The target was a DUF523 domain-containing protein from Clostridia.

Target sequence: MRIAASACLAGRACRYDGKAKPSVEIARRLAAGEEILLICPECLGGLEIPREPSELTGTGKAVLQGQARVVGRDGADRTAQFLAGAQQALAQLKEAGIKKVYLKSKSPSCGVGKIYDGTFTGTLTAGNGVAAELFLQNGIEAVCIDE

Starting minibinder sequence: MSKKGEKLVDQLLDLLKELKKDFKKAKSEKDKKRVNRKFLRKVKKRLDEYAGEGSELGKIIYTYLKPVAMGGSIDDDDIKDAIRKVRKLVEESQ

Structure prediction before any mutation:
Amino acid sequence: MRIAASACLAGRACRYDGKAKPSVEIARRLAAGEEILLICPECLGGLEIPREPSELTGTGKAVLQGQARVVGRDGADRTAQFLAGAQQALAQLKEAGIKKVYLKSKSPSCGVGKIYDGTFTGTLTAGNGVAAELFLQNGIEAVCIDE
Amino acid sequence: MSKKGEKLVDQLLDLLKELKKDFKKAKSEKDKKRVNRKFLRKVKKRLDEYAGEGSELGKIIYTYLKPVAMGGSIDDDDIKDAIRKVRKLVEESQ
Repeated sequence: MRIAASACLAGRACRYDGKAKPSVEIARRLAAGEEILLICPECLGGLEIPREPSELTGTGKAVLQGQARVVGRDGADRTAQFLAGAQQALAQLKEAGIKKVYLKSKSPSCGVGKIYDGTFTGTLTAGNGVAAELFLQNGIEAVCIDE
Repeated sequence: MSKKGEKLVDQLLDLLKELKKDFKKAKSEKDKKRVNRKFLRKVKKRLDEYAGEGSELGKIIYTYLKPVAMGGSIDDDDIKDAIRKVRKLVEESQ
């Protein structure tokens, strides 16, 4: 079975701060020779590295419905980039036949179950990131990796 | 944990501290790549000495640590987190 993962979990330095967040779970799978499709929806959406951190003004579901936005700490509206990146990531998952993806926790793009609430205060709220929600709506299992 | 395992963890901690110092001295991307290669060579040497070339444990730790070095910088929190995870892997192998 092939799986996918947020690229930062495999060690790609693609997070907003230019860092990776390597996961022991992903490293264990890679060391065993498992093939993993790496995705970074924010990078696929054209966002630079480094970039200002972003939070959602609602849930990823609300963003997909046009009822909320993705905003940077600098006030920039990044909704279009997050949406485009999520769709491009989904297309790659579908083309590869991927049914399961490991996602970085709390990310505005990849968070599952909990995300930051848009206040840039470290406050968590219930909901999924934009890409995570899109994947779930398309029958792809999303597994949250906490660090 | 065995004395051999503790020695490995201490050696890797020292290499991570050396990596931090070397990155601070690096002035170009070429320097950062050289620093990264030196770190990974030393890491592989210590892992091979501990668990043998091609060992499962060595592959996992190397695969985990390789990207920690790839960013061109590392701070004390990164080192602390990496060593905590490496220590757990070594403990689980014994």

All structures were computer models, and the effects on binding were predicted from them rather than measured.

## Mutant 1: Y64N

Y64N ranked far lower than the starting design, which remained the reference (the best design so far). Tyr64, in binder helix 3, had rested against target Pro22 and Val24, whereas the mutant could not be placed reliably. A small polar amide was probably a poor cover for these nonpolar side chains.

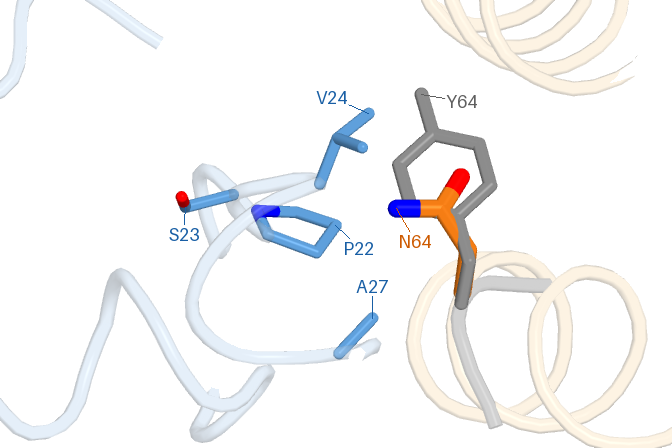
Y64N, with the old side chain in gray, the new one in orange, and target Pro22, Ser23, Val24 and Ala27 in blue. Dashes in these pictures mark polar contacts in a single prediction; the discussion ignores those that don't recur across predictions.

## Mutant 2: I60L

With I60L, the binder was predicted to bind far worse. Ile60 in helix 3 had leaned on target Arg28, and leucine touched both Arg28 and Ala27. These contacts did not explain the drop.

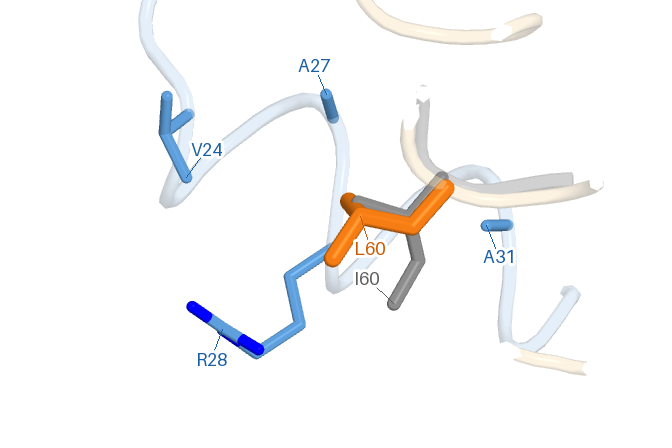
I60L beside target Val24, Ala27, Arg28 and Ala31.

## Mutant 3: T63I

T63I left the ranking about the same and was not kept. Thr63 in binder helix 3 had touched target Ala27, while isoleucine also reached Leu30 and Ala31 along the same target helix. The wider hydrophobic contact brought no evident benefit.

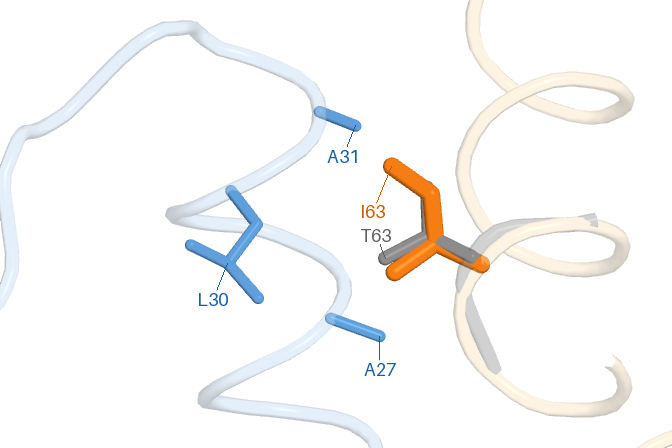
T63I with target Ala27, Leu30 and Ala31.

## Mutant 4: P67K

The P67K mutant was predicted to bind better and became the reference. Pro67 had met target Gly11 and Pro22; lysine kept Pro22 and exchanged Gly11 for Ala10. Nearby, binder Tyr64 gained contact with target Ser23 and Ala27, and binder Val68 with target Pro22. Proline disrupts helical hydrogen bonding, so its removal may have let helix 3 sit better against the target.

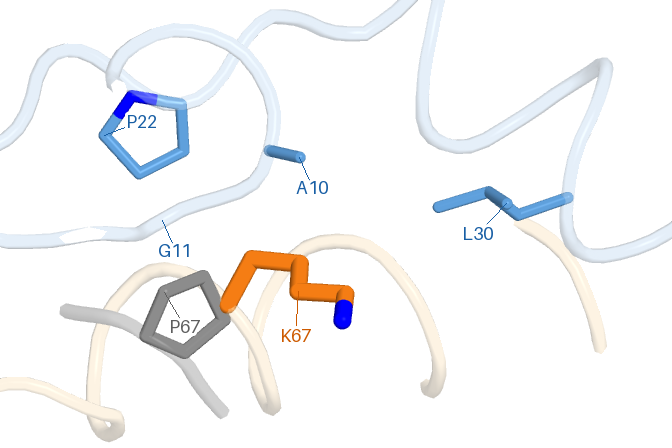
P67K near target Ala10, Gly11, Pro22 and Leu30.

## Mutant 5: K67W

K67W ranked about level with the reference, so Lys67 stayed. Tryptophan hydrogen-bonded to the target's Ala10 backbone and spread beyond Ala10 and Pro22 onto Gly11, Ile26, Ala27 and Leu30. Target Ala27 gained contact with binder Ile60 but lost it with Tyr64, and binder Lys85 lost its hydrogen bond to the target's Pro22 backbone. The gains and losses may have cancelled.

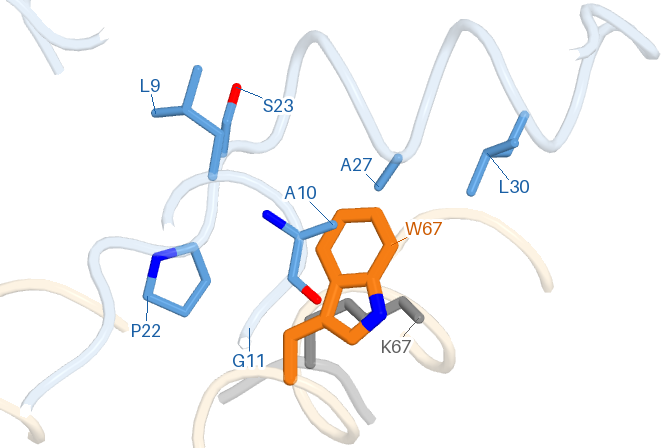
K67W among target residues including Ala10, Gly11, Pro22, Ala27 and Leu30.

## Mutant 6: Y64F

Y64F ranked higher and joined P67K in the reference. Phenylalanine covered the same target residues as tyrosine: Pro22, Ser23, Val24 and Ala27. The contacts alone therefore did not explain the gain. Together with Y64N, it suggested that this largely nonpolar patch favored an aromatic ring with no polar group to bury.

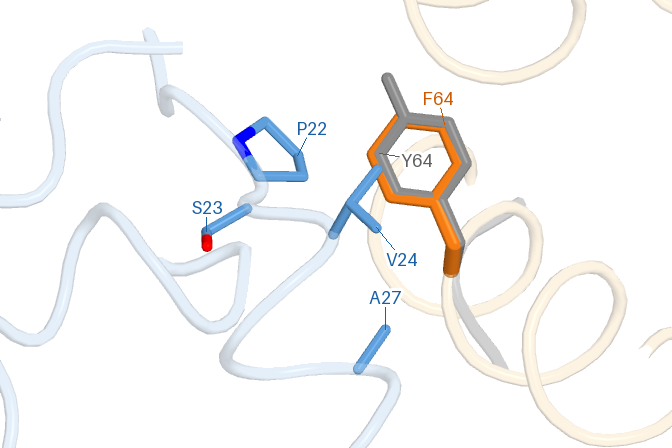
Y64F against target Pro22, Ser23, Val24 and Ala27.

## Mutant 7: V68L

Predicted binding was far worse with V68L. Like valine, leucine at this helix 3 position touched target Pro22, but binder Phe64 lost target Ala27. Meanwhile, target Glu147 gained a salt bridge with binder Arg84 and a backbone hydrogen bond from binder Lys85. The longer side chain may have shifted the binder into a poorer fit despite these new bonds.

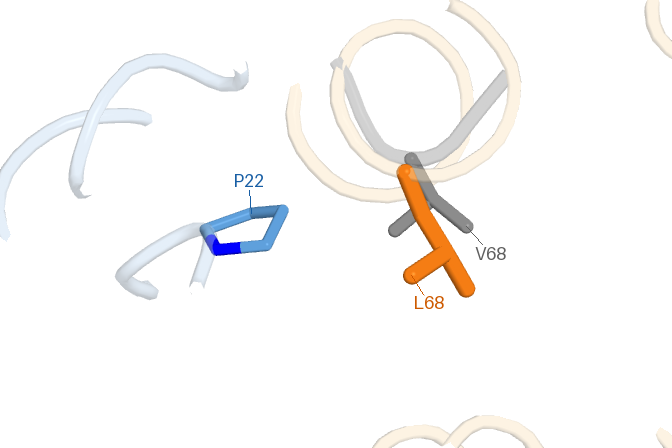
V68L next to target Pro22.

## Mutant 8: K85R

The K85R edit ranked far lower. Lys85 in binder helix 4 had hydrogen-bonded to the target's Pro22 backbone and touched Val24 and Glu147, while lying near the like charge of target Lys21. Arginine retained only the Val24 and Glu147 contacts. Its bulkier tip perhaps could not fit where the hydrogen bond had formed.

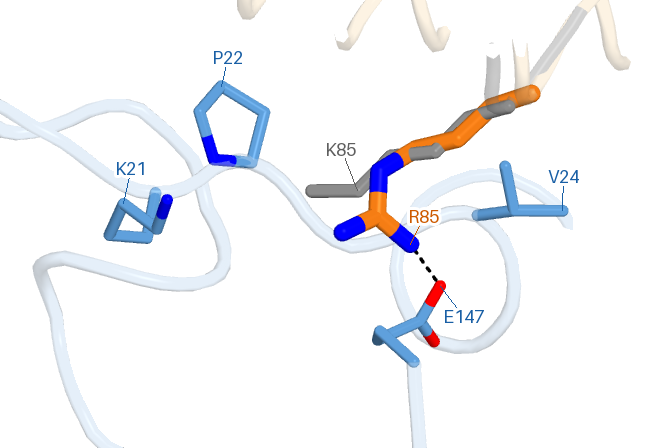
K85R with target Lys21, Pro22, Val24 and Glu147.

## Mutant 9: K67E

K67E was predicted to bind about as well as the reference and was not adopted. Glutamate kept lysine's contacts with target Ala10 and Pro22, and also touched Ala27 and hydrogen-bonded to its backbone. Because lysine, tryptophan and glutamate fared alike, the earlier gain at binder position 67 probably came from losing proline rather than adding charge.

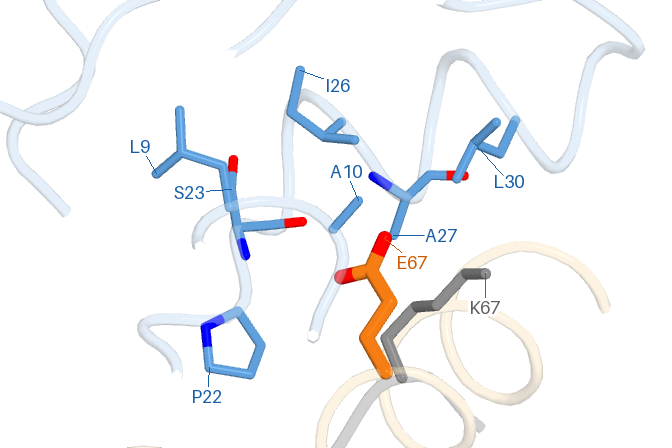
K67E among target residues including Ala10, Pro22 and Ala27.

## Mutant 10: K85V

With K85V, the design ranked far lower. No dependable bound arrangement emerged. Valine could not supply lysine's hydrogen bond to target Pro22 and is less suited to helices, either of which may have mattered.

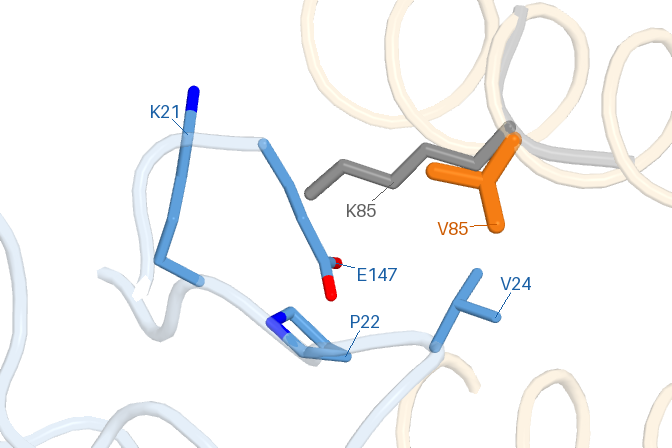
K85V laid onto the reference pose, with target Lys21, Pro22, Val24 and Glu147.

## Mutant 11: D78Y

D78Y was predicted to bind worse. Asp78 in binder helix 4 had formed a salt bridge with Lys19 in a target loop. Tyrosine lay against target Pro22 instead, and binder Lys85 lost contact with target Glu147. The new packing apparently did not repay these losses.

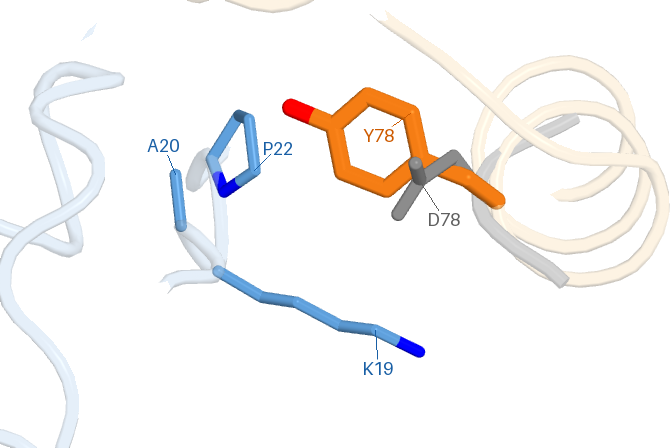
D78Y near target Lys19, Ala20 and Pro22.

## Mutant 12: I60Y

The I60Y mutant ranked far lower than the reference. Binder Ile60 had contacted target Arg28, but with tyrosine the binder's placement was uncertain. Given the leucine result, this site seemed to depend on isoleucine's particular branched shape.

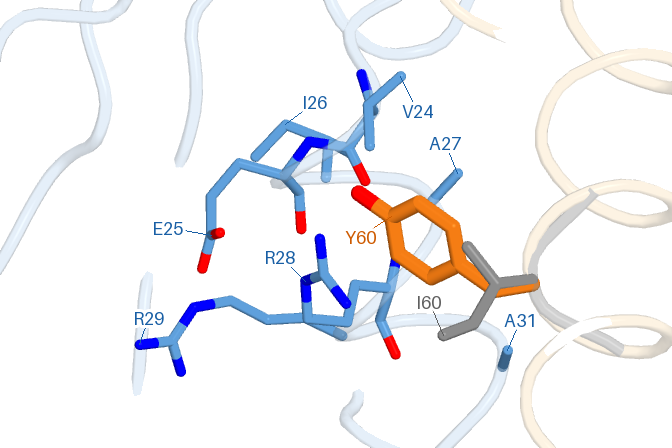
I60Y laid onto the reference pose, near target residues including Val24, Ala27, Arg28 and Ala31.

## Mutant 13: E92H

For E92H, the prediction was far worse binding. Glu92 in binder helix 4 had formed a salt bridge with target Arg28 in the starting design but only grazed it in the reference. Histidine made no consistent target contact. So slight a contact hardly explained the drop, though longer-range charge attraction may have contributed.

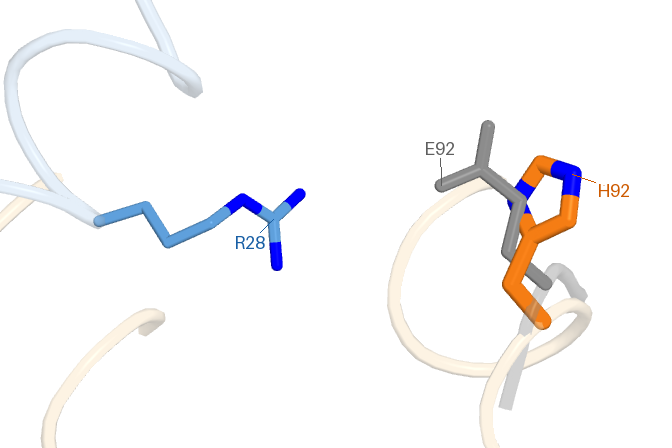
E92H and target Arg28.

## Mutant 14: K85D

K85D ranked lower, though by less than the arginine and valine mutants. Aspartate kept contact with target Val24 but lost Glu147 and the hydrogen bond to Pro22. None of the replacements for binder Lys85 showed that bond, which pointed to its importance. A negative charge near target Lys21 may have softened the loss.

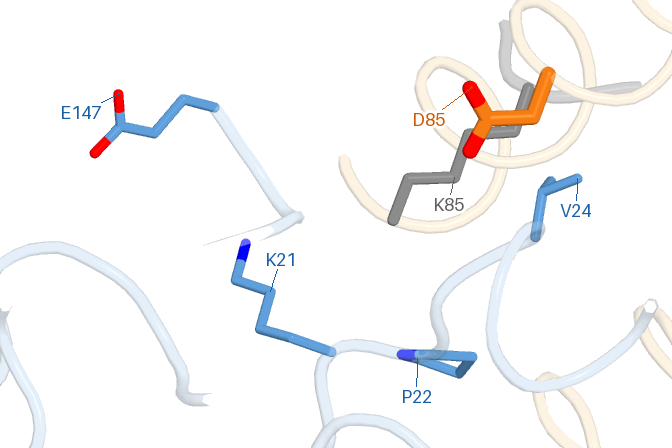
K85D beside target Lys21, Pro22, Val24 and Glu147.

## Mutant 15: L89D

The binder carrying L89D was predicted to bind far worse. Leu89 in helix 4 had sat against target Val24, and the mutant gave no reliable complex. Placing a charge against this hydrophobic side chain was probably costly.

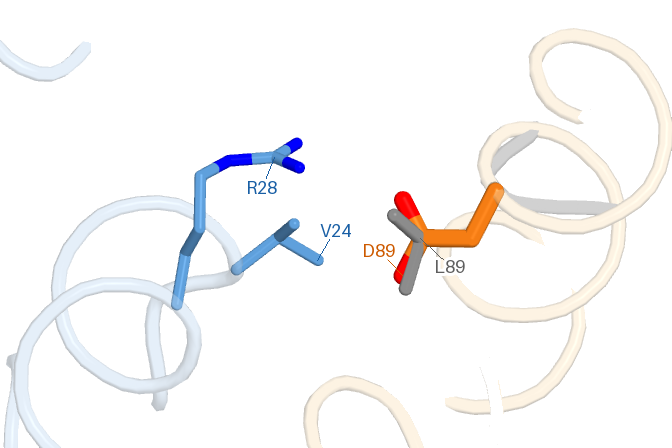
L89D laid onto the reference pose, with target Val24 and Arg28.

## Mutant 16: D81N

D81N ranked far lower. Asp81 in binder helix 4 had formed a salt bridge with target Lys21, whereas the mutant's position on the target was unresolved. Asparagine is similar in size but neutral, suggesting that the charge itself mattered.

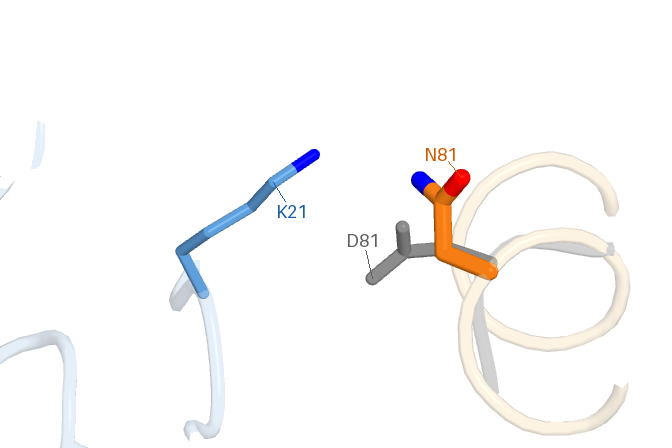
D81N laid onto the reference pose, with target Lys21.

## Final design

The best design was P67K+Y64F, which ranked far higher than the start and had a confidently predicted interface.

Final sequence: MSKKGEKLVDQLLDLLKELKKDFKKAKSEKDKKRVNRKFLRKVKKRLDEYAGEGSELGKIIYTFLKKVAMGGSIDDDDIKDAIRKVRKLVEESQ

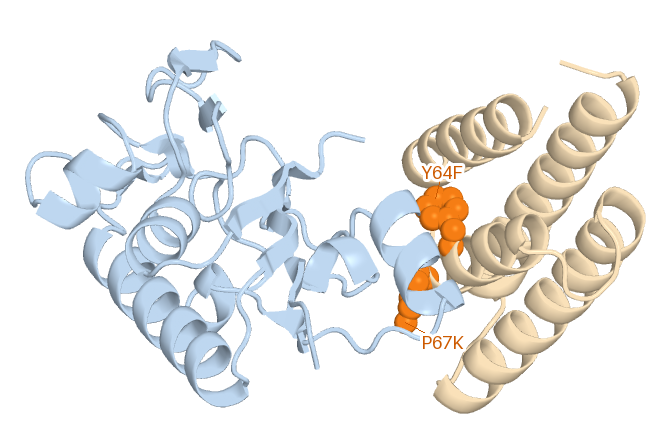
The final complex, with the target in pale blue, the binder in pale orange and the P67K+Y64F side chains as orange spheres.

## What the predictions favored

On binder helix 3, the predictions favored a close nonpolar fit: Phe64 over target Pro22, Ser23, Val24 and Ala27, flanked by Ile60 on target Arg28 and Val68 on target Pro22. Binder position 63 accepted threonine or isoleucine, and position 67 accepted very different replacements for proline.

On helix 4, they favored hydrophobic Leu89 against target Val24, and Lys85 reaching the target's Pro22 backbone. Acidic binder residues suited the target's basic ones: Asp78 opposite Lys19, Asp81 opposite Lys21 and Glu92 near Arg28. Asp75, in a binder loop, also paired with target Lys19 but was never varied.

The predictions argued against small polar or charged residues facing target Val24 from positions 64 and 89, against removing the tested acids, and against even conservative swaps at binder Ile60, Val68 and Lys85. Extra contacts alone were not enough to improve predicted binding.